Target, an archaeal acylphosphatase: MNEEKRVEIKVFGLVQGVFFRASTRDVGRKLGLKGTVRNMNDGSVEIIAEGTEEKLSKLIKFAKQGPPSAEVYDVQVTWIQAKGDMTYFGISF

Starting minibinder, 93 residues: DSLLDLVEKQLEKLEKMDEDKVDEEDVEDMKEALELLIELAKKEAKPYIQRFIDINARRGIEEIEEAAKRGHEAALSVAKKYMKLIVEELEKQ

Folding the sequences together gives this model.
Amino acid sequence: MNEEKRVEIKVFGLVQGVFFRASTRDVGRKLGLKGTVRNMNDGSVEIIAEGTEEKLSKLIKFAKQGPPSAEVYDVQVTWIQAKGDMTYFGISF
Amino acid sequence: DSLLDLVEKQLEKLEKMDEDKVDEEDVEDMKEALELLIELAKKEAKPYIQRFIDINARRGIEEIEEAAKRGHEAALSVAKKYMKLIVEELEKQ
């Protein structure tokens, strides 16, 4: 049985004002993931997503690269058990 | 020039957007993109360019907000206008 997982990703760098959230939403939706992405007050981007480990790993690969305008300095990834409380991938404010 | 490269990539992203699918989240991203140009210009640009970007990016943010009341595609048109204006001025340097 495919087991859903949850990942919490924090992305540091020049990552706000570079369409990071929109690009993440689009990648997440294309992968069929549920989740959210938002800008944090410390200048980082937070991504929370649920899906299969394979699809979440592809999202993490995207987050490490970022969209063309971004400069990603560090990515922190936390894997936890899926809670089943996530919805269609969107941007949170 | 890192400012020119950034705004060219921001403009390229906007030019690839489907006008019919622009939403409120995209409008917020457009404003954030202009805000980033203001902040980076403070650190990187000569005084003339810093003032040029400060004036025109702030005016762009205000006009994007006003245009969004008429429709998200109108906000996109304003965002492109101001990013093109900034690109053109930066190319003269």

The site centred on the target loop carrying G17, V18 and F19, and the following helix with R21, A22, R25 and R29. Target L14, N39, the P67–S69 loop, E71, I91 and F93 surrounded it. The binder approached mainly through its first two helices. All structures and outcomes here were computed by a predictive model, and none was measured in an assay.

## Candidate 1: K13A, E28I, L36Y

In the starting binder, which was the first baseline, K13 touched target F19, E28 touched F93, and L36 lay against L14 and G17. Changing all three gave a far poorer predicted binder. The model could not place it reliably, and no single change could be blamed.

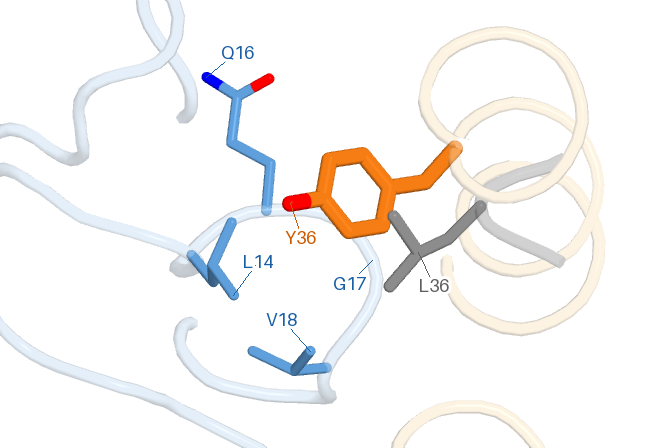
L36Y near target L14, Q16, G17 and V18, with the old side chain gray, the new one orange and target residues blue. The close-ups each come from a single predicted structure, whose polar contacts are dashed; the text counts only contacts that most of the models share.

## Candidate 2: L6V

Binder L6, in helix 1, only grazed target V18 and S69. With valine, computed binding went down. No dependable pose emerged to explain this, though β-branched valine generally suits helices less well than leucine.

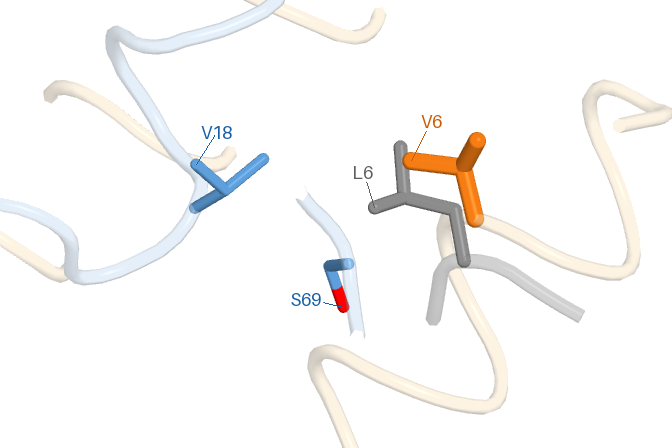
L6V beside target V18 and S69.

## Candidate 3: K16G

Binder K16, in helix 1, had no consistent target contact. Glycine scored about level with the baseline and was not kept. It made no lasting contact either, although binder L6 settled against target S69.

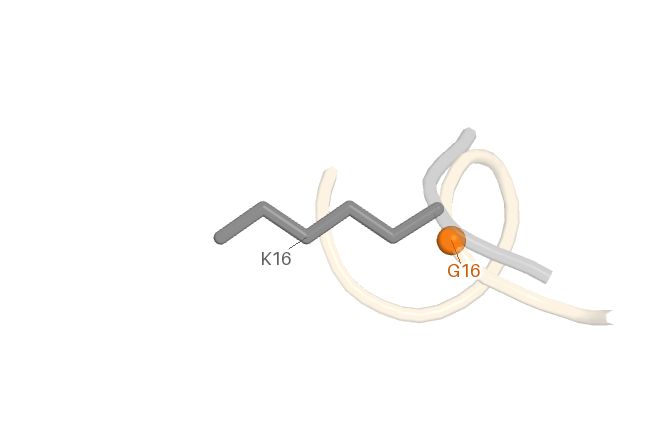
K16G, with no target residue close enough to draw.

## Candidate 4: K13Q

Binder K13 rested on target F19 from helix 1. The glutamine variant was a better predicted binder and became the baseline. Q13 touched target F19 and P68 and hydrogen-bonded to S69 and the backbones of V18 and S69. A shorter, uncharged side chain probably fitted between these loops more comfortably.

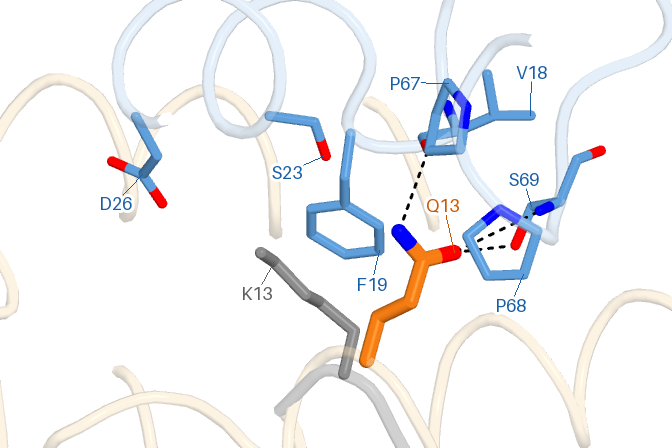
K13Q among target V18, F19, P68 and S69.

## Candidate 5: D29E

In helix 2, binder D29 touched target F19 and formed a salt bridge with R21. Computed binding rose sharply with glutamate, and the change was carried forward. E29 kept both interactions, lay along target R21 and hydrogen-bonded to the backbones of R21 and A22. The extra methylene likely let the carboxylate reach the start of the target helix, where exposed backbone NH groups welcome negative charge.

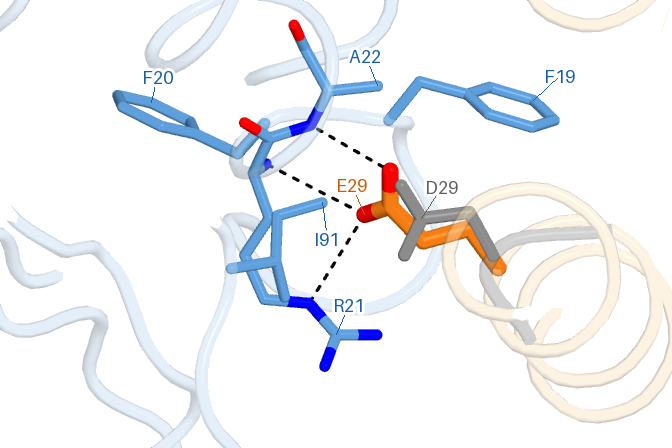
D29E beside target F19, F20, R21 and A22.

## Candidate 6: Q10I

Binder Q10, in helix 1, hydrogen-bonded to the target G17 backbone and touched F19. The isoleucine candidate scored below the baseline. I10 merely brushed target G17, F19 and S69, and binder Q13 and A33 lost contact with F19 while M30 gained it. Losing the polar anchor may have loosened the neighbouring fit.

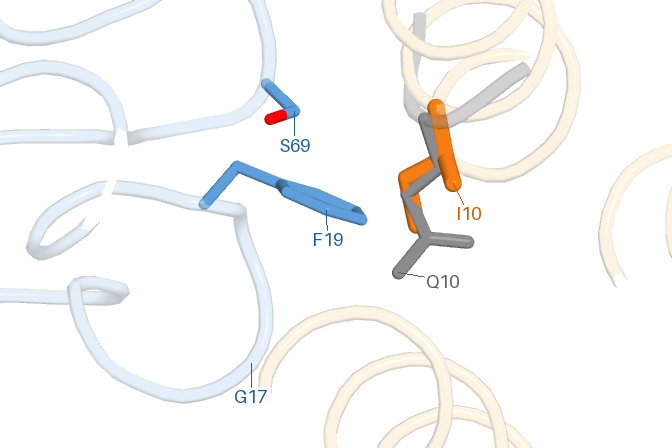
Q10I near target G17, F19 and S69.

## Candidate 7: D1M, E25G, L85I

Binder E25, in helix 2, lay against target I91 and F93, while terminal D1 and helix 4's L85 had no stable target contacts. This candidate was more likely to bind, by the model, and all three changes were kept. M1 reached target S69 and E71, G25 made little contact, and I85 stayed off the interface. Binder E24 also met target F93, and E29 bonded to the F20 backbone. These gains may have helped, but no change was tested alone.

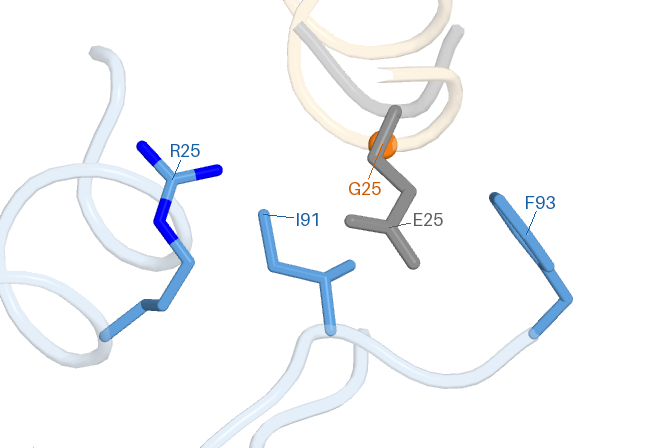
E25G near target R25, I91 and F93.

## Candidate 8: M1W, L6Y, D23L

Binder M1 touched target S69 and E71, L6 touched S69, and loop residue D23 paired with R25. Computed binding fell steeply. W1 only skimmed target E71, Y6 bonded to the G17 backbone, and L23 lay against R25 without a salt bridge. Binder Q10 lost its own bond to G17, and K9 left target P68 and S69. The larger rings may have displaced helix 1, though the three effects could not be separated.

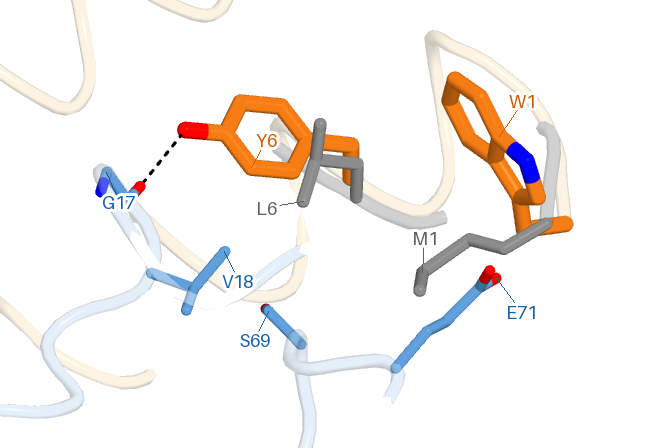
M1W and L6Y with target G17, V18, S69 and E71.

## Candidate 9: D23Y

Binder D23, in the loop before helix 2, formed a salt bridge with target R25. Tyrosine scored above the baseline and was adopted. Y23 lay against R25 and hydrogen-bonded to target R29, while binder E24 left F93. A ring with a polar tip could engage both arginines, which apparently outweighed the lost charge pair.

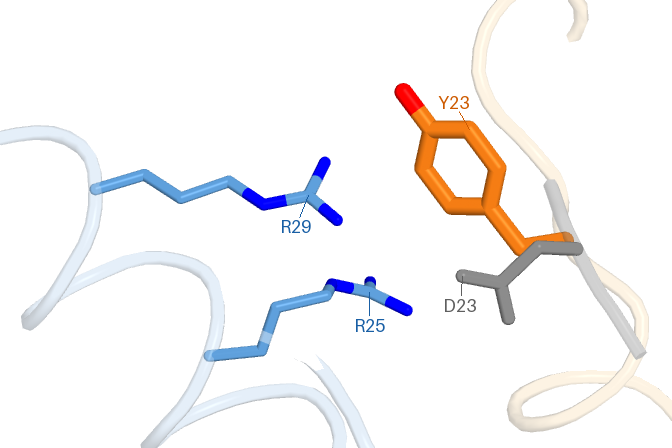
D23Y beside target R25 and R29.

## Candidate 10: L36P

Binder L36 covered target L14 and G17 from helix 2. Proline made the design much less likely to bind, by the model. P36 held no target contact, and binder M1 and L6 lost target S69. Proline probably both removed hydrophobic packing and distorted the helix.

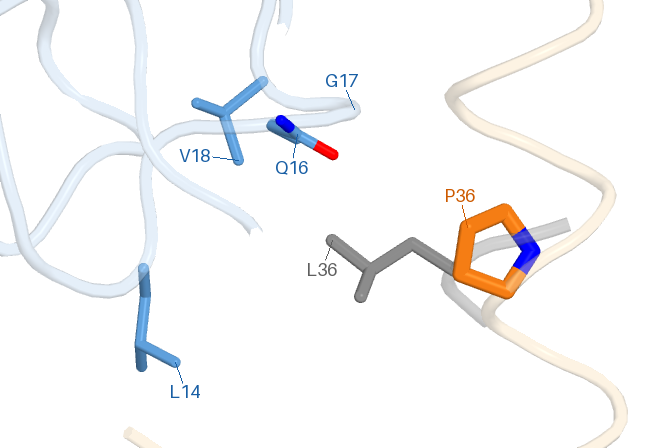
L36P near target L14, Q16, G17 and V18.

## Candidate 11: Q10Y, Q13E, D26Y

Binder Q10 bonded to target G17 and Q13 to V18 and S69, while D26 paired with R25. The candidate scored far below the baseline. Y10 retained the G17 bond, and E13 kept the S69 bonds but lost that to V18. Y26 traded the salt bridge for contact with target A22 and a hydrogen bond to the target's own D26. The lost pairing or the new charge at position 13 could have contributed.

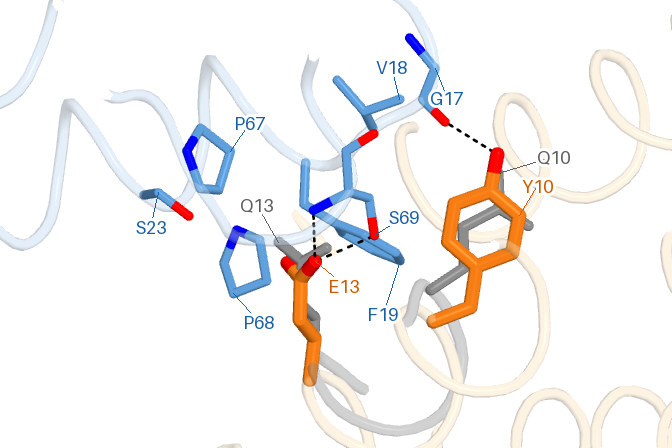
Q13E and Q10Y among target G17, V18, F19, P68 and S69.

## Candidate 12: D26L

Binder D26, the helix 2 partner of target R25, was changed alone. The result was a much poorer predicted binder. L26 made no lasting contact, and binder E29 lost its bonds to the target F20 and R21 backbones. Binder E24 picked up salt bridges to target R25 and R29 without making up the loss, suggesting that the acid's placement mattered.

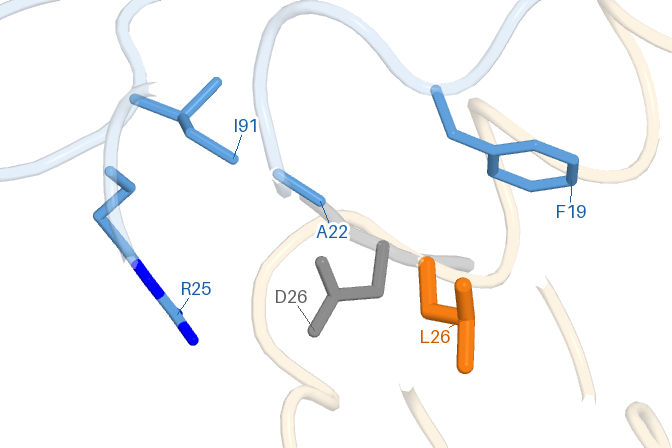
D26L near target F19, A22, R25 and I91.

## Candidate 13: Q13R, L14F, L36H

Binder Q13 bridged the target's V18 and S69 loops, binder L14 touched F19, and L36 met target L14 and G17. Computed binding dropped heavily, and the pose was uncertain. Crowding around F19 or polarity at position 36 were plausible but unconfirmed causes.

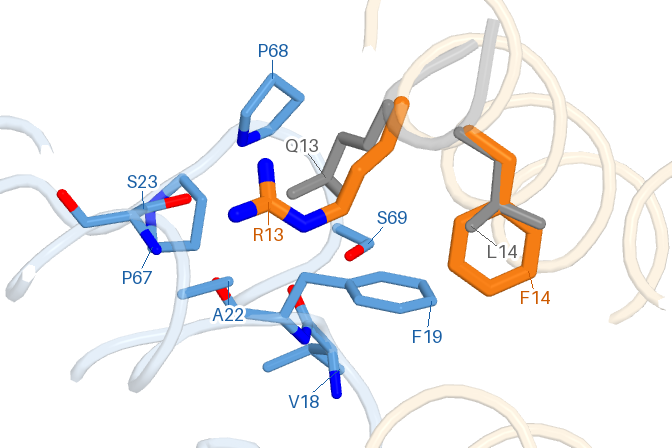
Q13R and L14F laid onto the earlier design's pose, near target V18, F19, P68 and S69.

## Candidate 14: K9R

Binder K9, in helix 1, lay across target P68 and S69. Arginine left computed binding essentially unchanged, so lysine stayed. R9 kept both contacts and added a hydrogen bond to the P68 backbone, which apparently offered little.

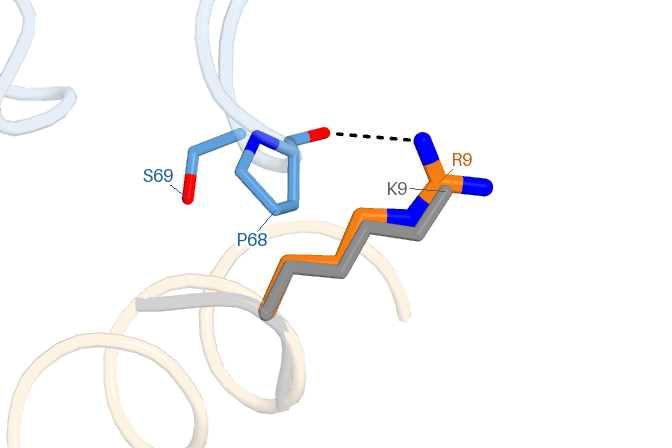
K9R beside target P68 and S69.

## Candidate 15: Q13M, M17K, E19P

Binder Q13 bonded to target V18 and S69; in the following binder loop, M17 touched F19 and E19 had no regular partner. The candidate scored on a par with the baseline and was not adopted. M13 nestled against target F19, P67 and P68, K17 paired with target D26 but approached positively charged R25, and P19 stayed clear. Packing may have replaced Q13's hydrogen bonds, or opposing effects may have cancelled.

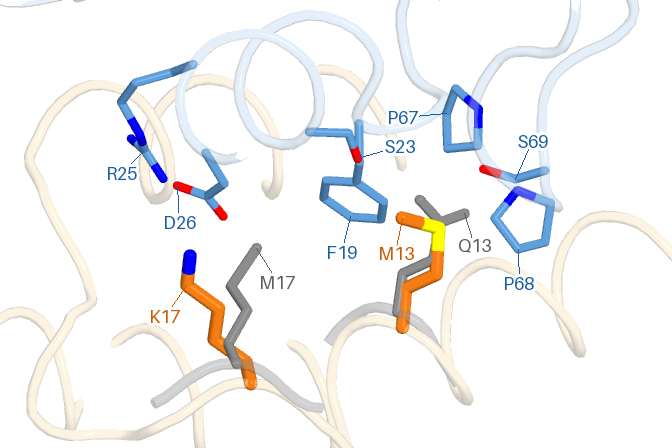
Q13M and M17K among target F19, R25, D26, P67 and P68.

## Candidate 16: M30F

Binder M30 touched target F19 from helix 2. With phenylalanine the design was about as likely to bind, by the model, and methionine was retained. F30 touched the same residue, so aromaticity seemed to add nothing here.

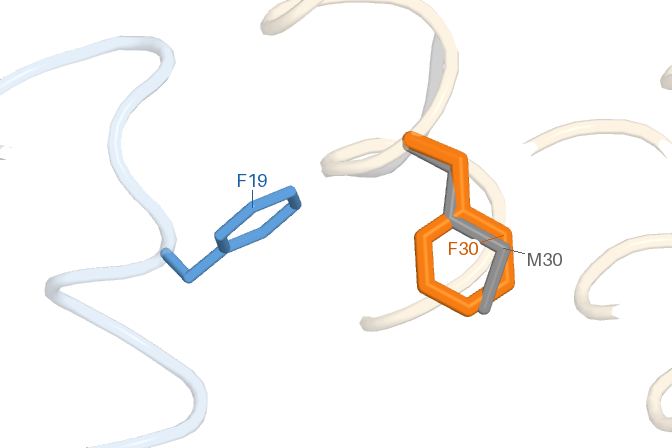
M30F beside target F19.

## The best design and what the predictions favored

Candidate 9 was the best overall, and a far better predicted binder than the start. It carried D1M, K13Q, D23Y, E25G, D29E and L85I, and its interface was modelled with confidence.

Final sequence: MSLLDLVEKQLEQLEKMDEDKVYEGDVEEMKEALELLIELAKKEAKPYIQRFIDINARRGIEEIEEAAKRGHEAALSVAKKYMKIIVEELEKQ

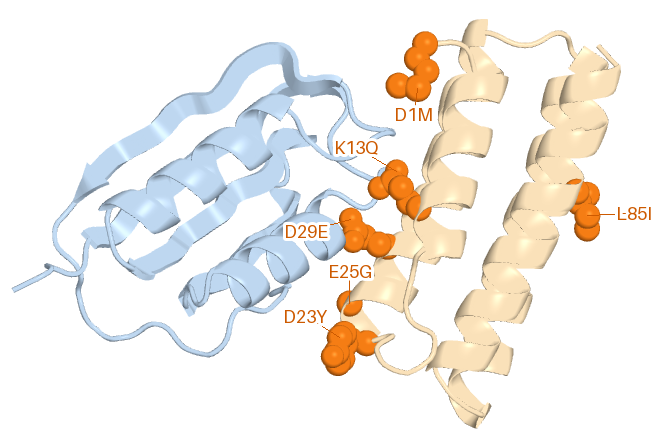
The whole final complex, with the target pale blue, the binder pale orange and side chains differing from the start as orange spheres.

The predictions favored a binder that surrounded target F19 with nonpolar side chains (L14, M17, M30 and A33) and bonded to the nearby target backbone. Glutamate at binder position 29 reached the target helix better than aspartate, and glutamine suited positions 10 and 13, although methionine at 13 was tolerated in one combination. The target's arginines were best met by acids at binder positions 26 and 29 and tyrosine at 23; E32 also paired with R21 but was never varied. At the edges, the model favored leucine at 6 and 36 and accepted lysine or arginine at 9.

The clearest things to avoid were β-branched replacements at 6 and 10, loss of the acid at 26, and proline at 36. Combinations placing aromatic residues at 1, 6, 10, 14 or 36 also scored poorly, though their individual effects remained unresolved.